Researcher: What surface does this minibinder cover on its target, a thioredoxin domain-containing protein from Chloroflexota?

Target: MGIKSKTDLYLPEFNFQNQNGVYISDSDFSSKLVLVTFMYTNCKTECPAALNELKNFEKIRNEYNDELNIIIFSIDPVNDTQLQVKNLLNKYELNNSLDYLIADKYDLKVIWEHFYVPVAYVQSKSLKDNLILHSIPAYLISNQNKFTLIYTEFDIDSIKVDIKNILN

Starting binder: GLTIEEIREKLAEFARRLAEKGTPLSRFLLFYVRAIKAALEDEAVGEYMMIVVEGLRRPARDDPLAREVIDYLERAGRELIARQ

Modeller: Mostly loops, with adjoining strand and helix residues. The binder's helix 2 lies against target Y116, Y139 and I150, while helix 3 reaches target E113 and A120. All structures and outcomes here are computed predictions, untested by experiment.

Researcher: Would swapping the starting binder for the P24→Q mutant improve our hit?

Modeller: No, it is a predicted setback. Binder P24, in helix 2, rests against target S5, Y116 and I150. The mutant has no reliable pose, but a compact, nonpolar ring plausibly suits this patch better than a flexible amide. P24 stays.

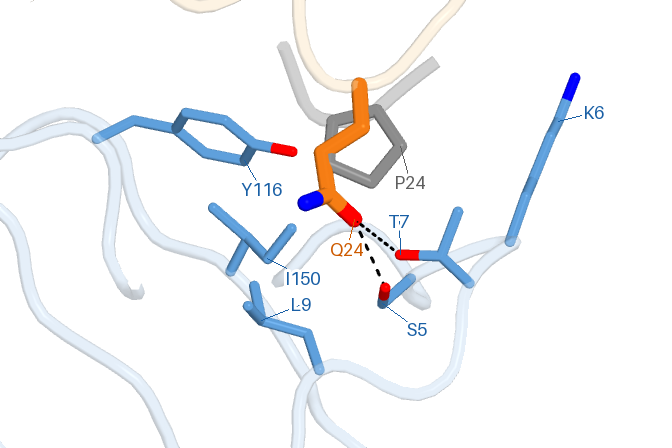
P24→Q near target S5, Y116 and I150, with the old side chain gray, the new one orange and target residues blue. In every panel, a dashed line is a polar contact in that particular model; the text counts only contacts that most of the models share.

Researcher: How does a mutant with P24→R, I51→L and P59→L bind by comparison?

Modeller: Far more weakly, the prediction says. Besides replacing P24, it alters helix 3, where I51 meets target A120 and V122, and P59 meets target E113 and Y116. The mutant cannot be placed confidently, and the blame cannot be divided. All three are dropped.

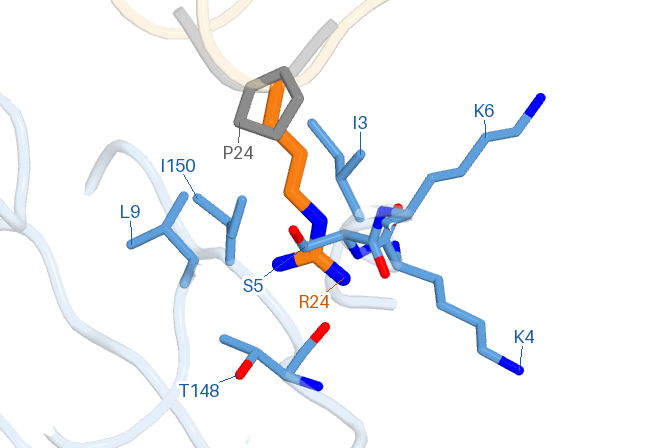
P24→R laid onto the earlier pose, near target S5, L9 and I150.

Researcher: Will the target be bound less tightly after Y48→E?

Modeller: No, more tightly in the model. This helix 3 position trades contact with target L131 for L133. Glutamate may fit beside that loop more easily than a bulky ring, though the contacts don't really explain the gain. This becomes the working design.

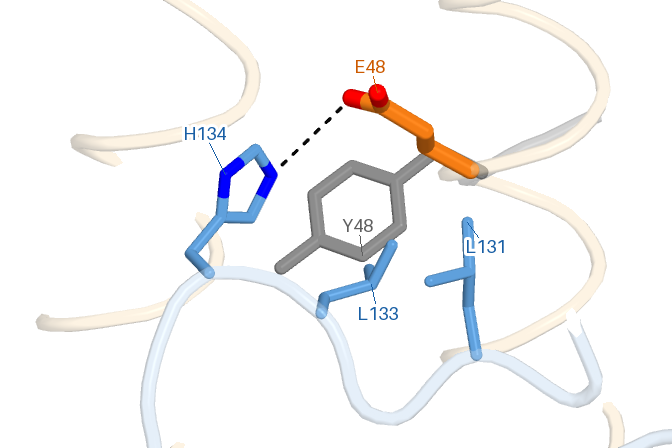
Y48→E beside target L131, L133 and H134.

Researcher: True or false: L25→W makes the working design a weaker binder.

Modeller: True, as predicted binding falls. Binder L25, in helix 2, leans on target Y116, which tryptophan only grazes. The pose shifts, and despite new polar contacts elsewhere, binder F28 loses target Y116 and Y139. The larger ring probably unseats the helix, so L25 stays.

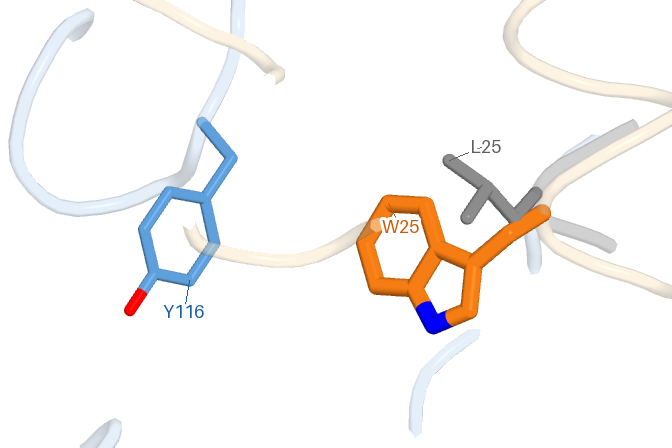
L25→W beside target Y116, with the old binder laid onto the new pose.

Researcher: Is binding preserved, improved or reduced following F28→K?

Modeller: Sharply reduced, by prediction. From helix 2, F28 nestles among target Y116, P137, Y139, I150 and T152. Lysine yields no dependable pose, probably because burying a charge in this largely nonpolar pocket is costly. It is discarded.

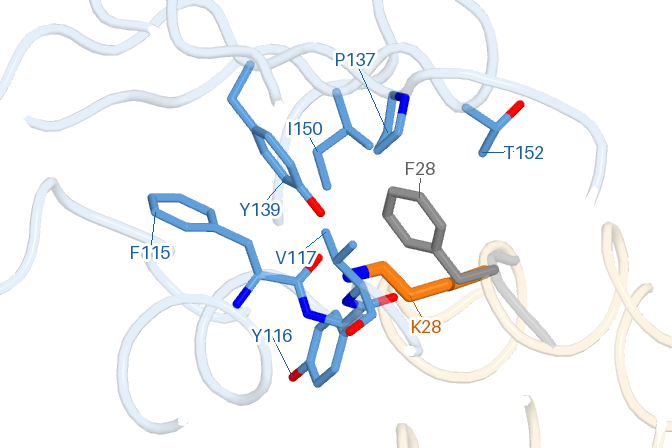
F28→K laid onto the earlier pose, among target Y116, Y139 and I150.

Researcher: Would adopting Y32→R improve the working design?

Modeller: No, a setback is expected. Binder Y32, in helix 2, hydrogen-bonds to the backbone of target Y116 and touches target P118. Arginine keeps the P118 contact but loses the bond, which likely explains the decline. Y32 stays.

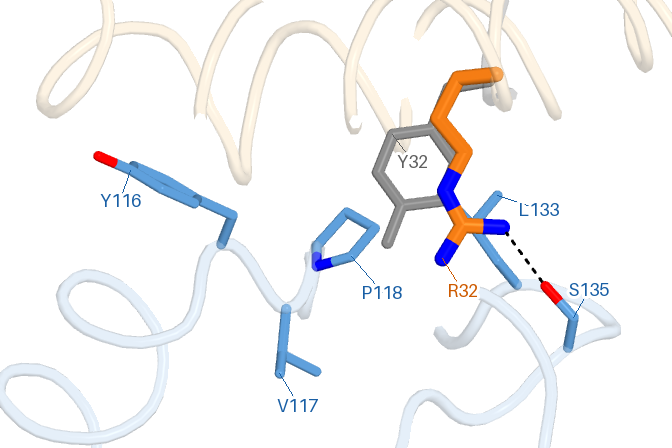
Y32→R beside target Y116 and P118.

Researcher: Describe how F28→K with E47→Y compares with the working design.

Modeller: It is predicted to bind far more weakly. Binder E47, in helix 3, has no stable target contact to lose, and the mutant has no trustworthy pose. Lysine at 28 does similar damage alone, so this says little about tyrosine. The pair is rejected.

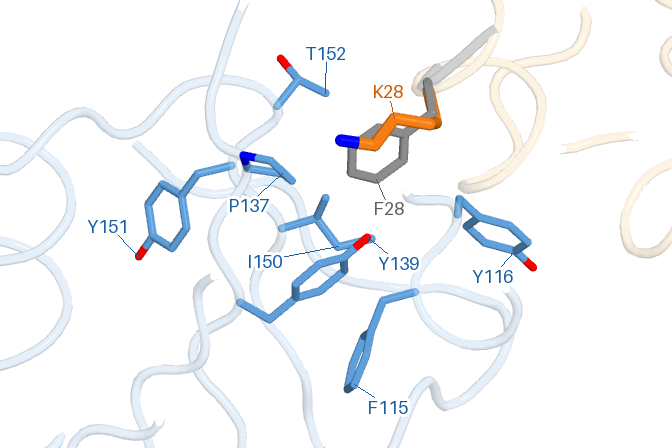
F28→K overlaid on the earlier pose, near target Y116, P137 and Y139.

Researcher: Will the target be held less tightly after R16→E, F31→H and E47→Y?

Modeller: No, the modelled hold is tighter. In helix 2, H31 keeps phenylalanine's contacts with target T152 and E153 and hydrogen-bonds to target S135, so a polar ring seems to suit this polar edge. Binder Y47 now reaches target V122 and S124, while position 16, in helix 1, has no lasting contact either way. None earns sole credit, and all three carry forward.

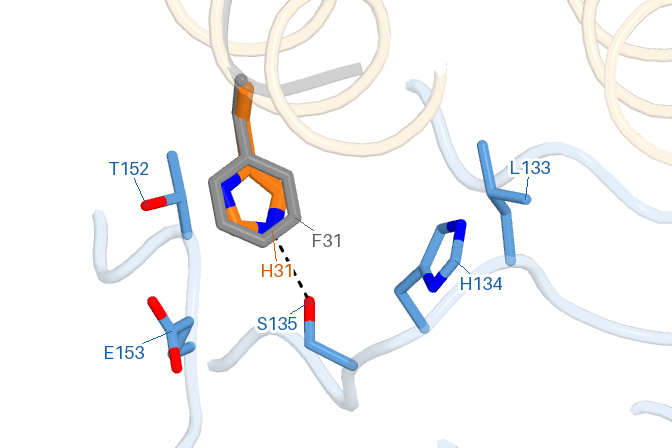
F31→H beside target S135, T152 and E153.

Researcher: True or false: F28→K weakens this updated design.

Modeller: True, it is computed to be far weaker. Binder F28 still fills the pocket around target Y116 and Y139, and lysine again gives no credible pose. The recent gains apparently cannot offset a charge there, so it is left out.

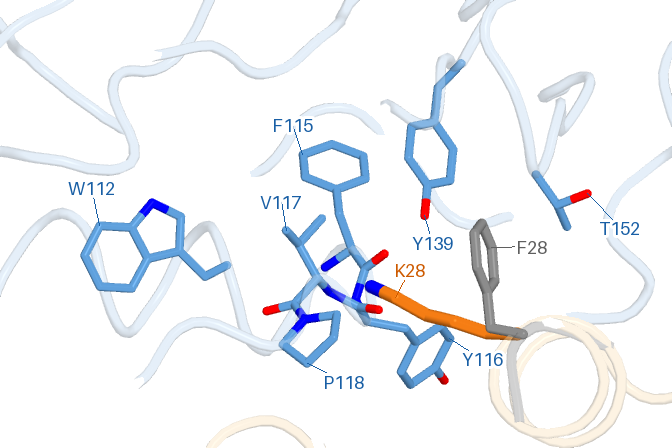
F28→K laid onto the earlier pose, near target F115, Y116 and Y139.

Researcher: Is binding preserved, improved or reduced with F28→M, A44→P and L56→I?

Modeller: Greatly reduced in the model. Of the target pocket, methionine retains only T152. In helix 3, position 56 moves from target Y116 to P118, and position 44 has no steady contact before or after. As the pose shifts, binder L25 also loses target Y116. Poorer coverage of that tyrosine may be responsible, but no mutation is isolated and none is kept.

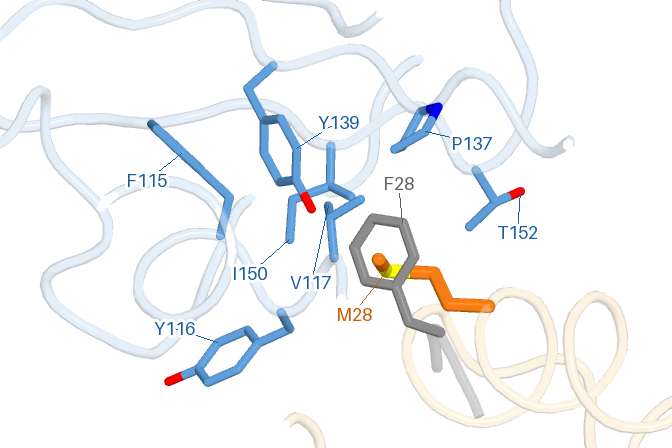
F28→M with target Y116, Y139, I150 and T152.

Researcher: Would switching to the F28→L mutant improve our hit?

Modeller: No, it is a large predicted setback. The binder adopts a different pose, with leucine against target A120, away from the pocket phenylalanine fills. Though nonpolar, leucine may be too small to anchor this design. F28 stays.

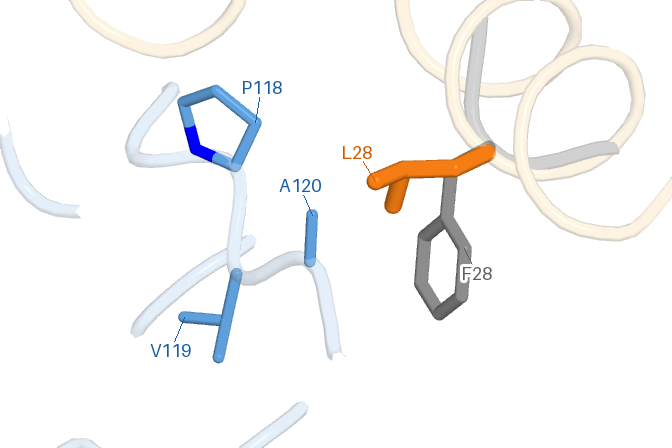
F28→L near target P118, V119 and A120, with the old binder laid onto the new pose.

Researcher: How does a mutant with Y32→Q, E54→F and R58→K compare?

Modeller: Its predicted binding is far weaker. It replaces binder Y32, which bonds to the target backbone, and two helix 3 residues: E54, against target A120, and R58, salt-bridged to target E113. Lysine keeps the charge with less reach, but without a reliable pose the cause is unresolved. All are dropped.

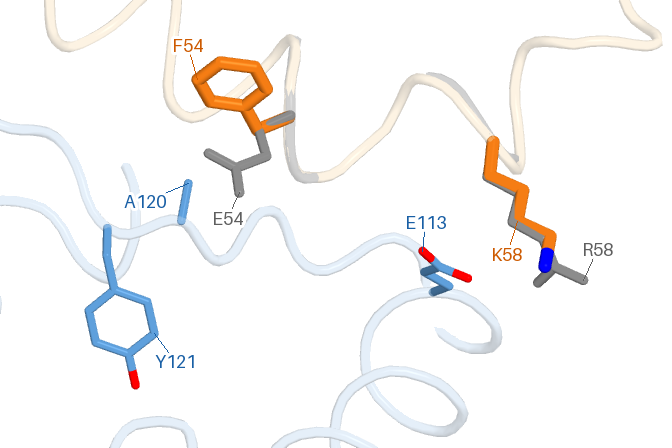
E54→F and R58→K laid onto the earlier pose, near target E113, A120 and Y121.

Researcher: Will the target be bound less tightly after R27→I?

Modeller: No, more tightly, the model suggests. In helix 2, arginine touches target I3, whereas isoleucine also reaches S5 and I150, plausibly extending the nonpolar patch. The pose shifts, and the backbones of binder E20, K21 and G22 hydrogen-bond to target K6. Binder Y47 loses target V122 and S124, and binder A35 loses target H134. I27 joins the working design.

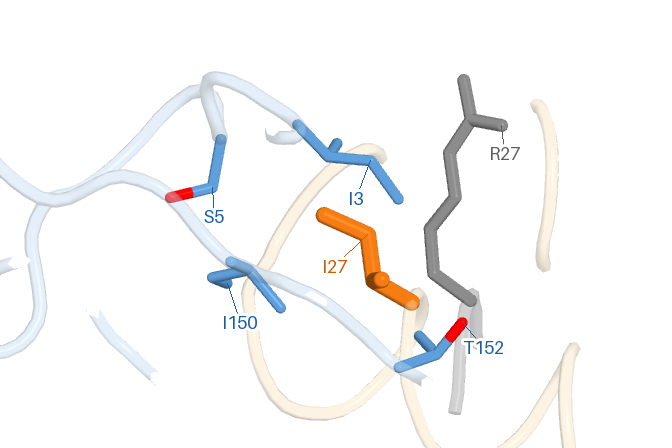
R27→I beside target I3, S5 and I150.

Researcher: True or false: F28→L with I36→V makes a weaker binder.

Modeller: False, it is predicted to be stronger. Leucine now stays in the pocket against target Y116, Y139 and I150. In helix 2, V36 just brushes target L133, where I36 has no steady contact. Binder H31 gains a hydrogen bond to the backbone of target T152, while binder E20 and A39 lose their contacts with target K6 and L131. Leucine's changed fortunes may reflect support from I27, V36 or both. Both mutations are kept.

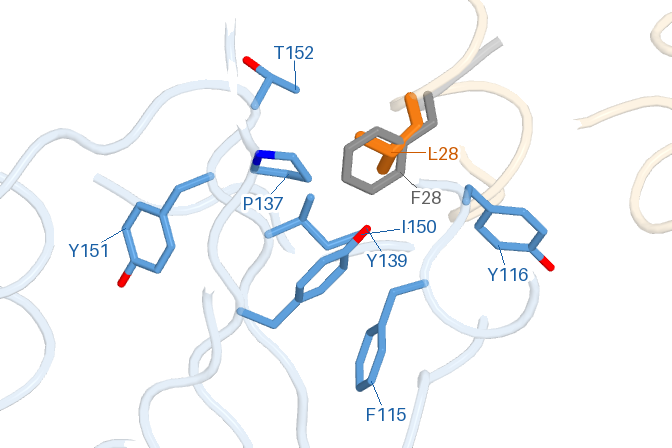
F28→L among target Y116, Y139 and I150.

Researcher: Is binding preserved, improved or reduced following G22→N, L28→E and H31→F?

Modeller: Reduced, according to the prediction. In a binder loop, N22 keeps the backbone bond to target K6 and adds a hydrogen bond to the backbone of target K4. Binder E28 still touches target Y116 and hydrogen-bonds to Y139, but loses I150. Binder F31 cannot make histidine's hydrogen bonds, and Y32 loses its bond too. Burying a charge and losing those bonds may outweigh the additions, though the effects cannot be separated. None is kept.

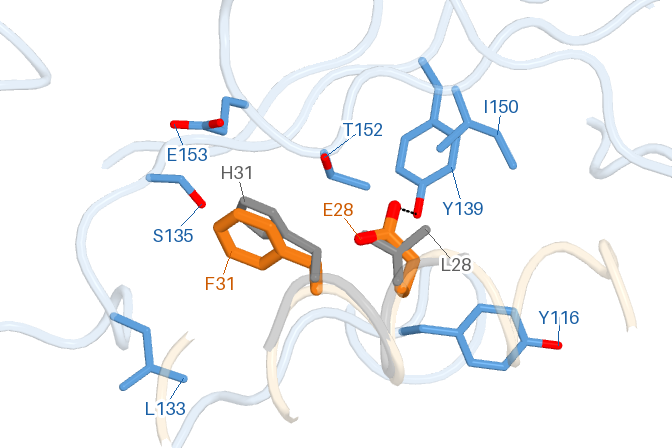
L28→E and H31→F with target Y116, S135, Y139 and T152.

Researcher: Which design is best overall?

Modeller: The one carrying R16→E, R27→I, F28→L, F31→H, I36→V, E47→Y and Y48→E. It is predicted to bind far better than the start, with a confidently modelled interface.

Its sequence: GLTIEEIREKLAEFAERLAEKGTPLSILLLHYVRAVKAALEDEAVGYEMMIVVEGLRRPARDDPLAREVIDYLERAGRELIARQ

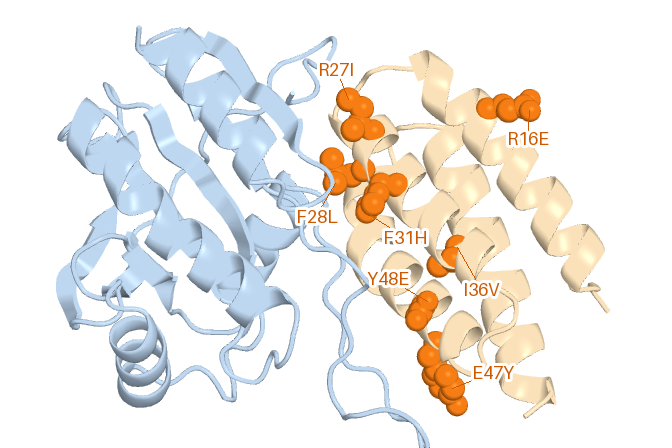
The final complex, with the target pale blue, the binder pale orange and side chains that differ from the start as orange spheres.

Researcher: What does this target want from a binder?

Modeller: The predictions favor nonpolar coverage around target Y116, Y139 and I150, supplied by binder P24, L25, I27, L28, L56 and P59. Position 28 takes phenylalanine, or leucine when accompanied by I27 and V36. Around that core, they favor well-placed polar groups: binder H31 bonding to target S135 and T152, binder Y32 to the target Y116 backbone, binder R58 pairing with target E113, and the binder backbone at 21 and 22 meeting target K6. They disfavor a charge at binder position 28, tryptophan at 25, glutamine at 24 and giving up the hydrogen bond at 32.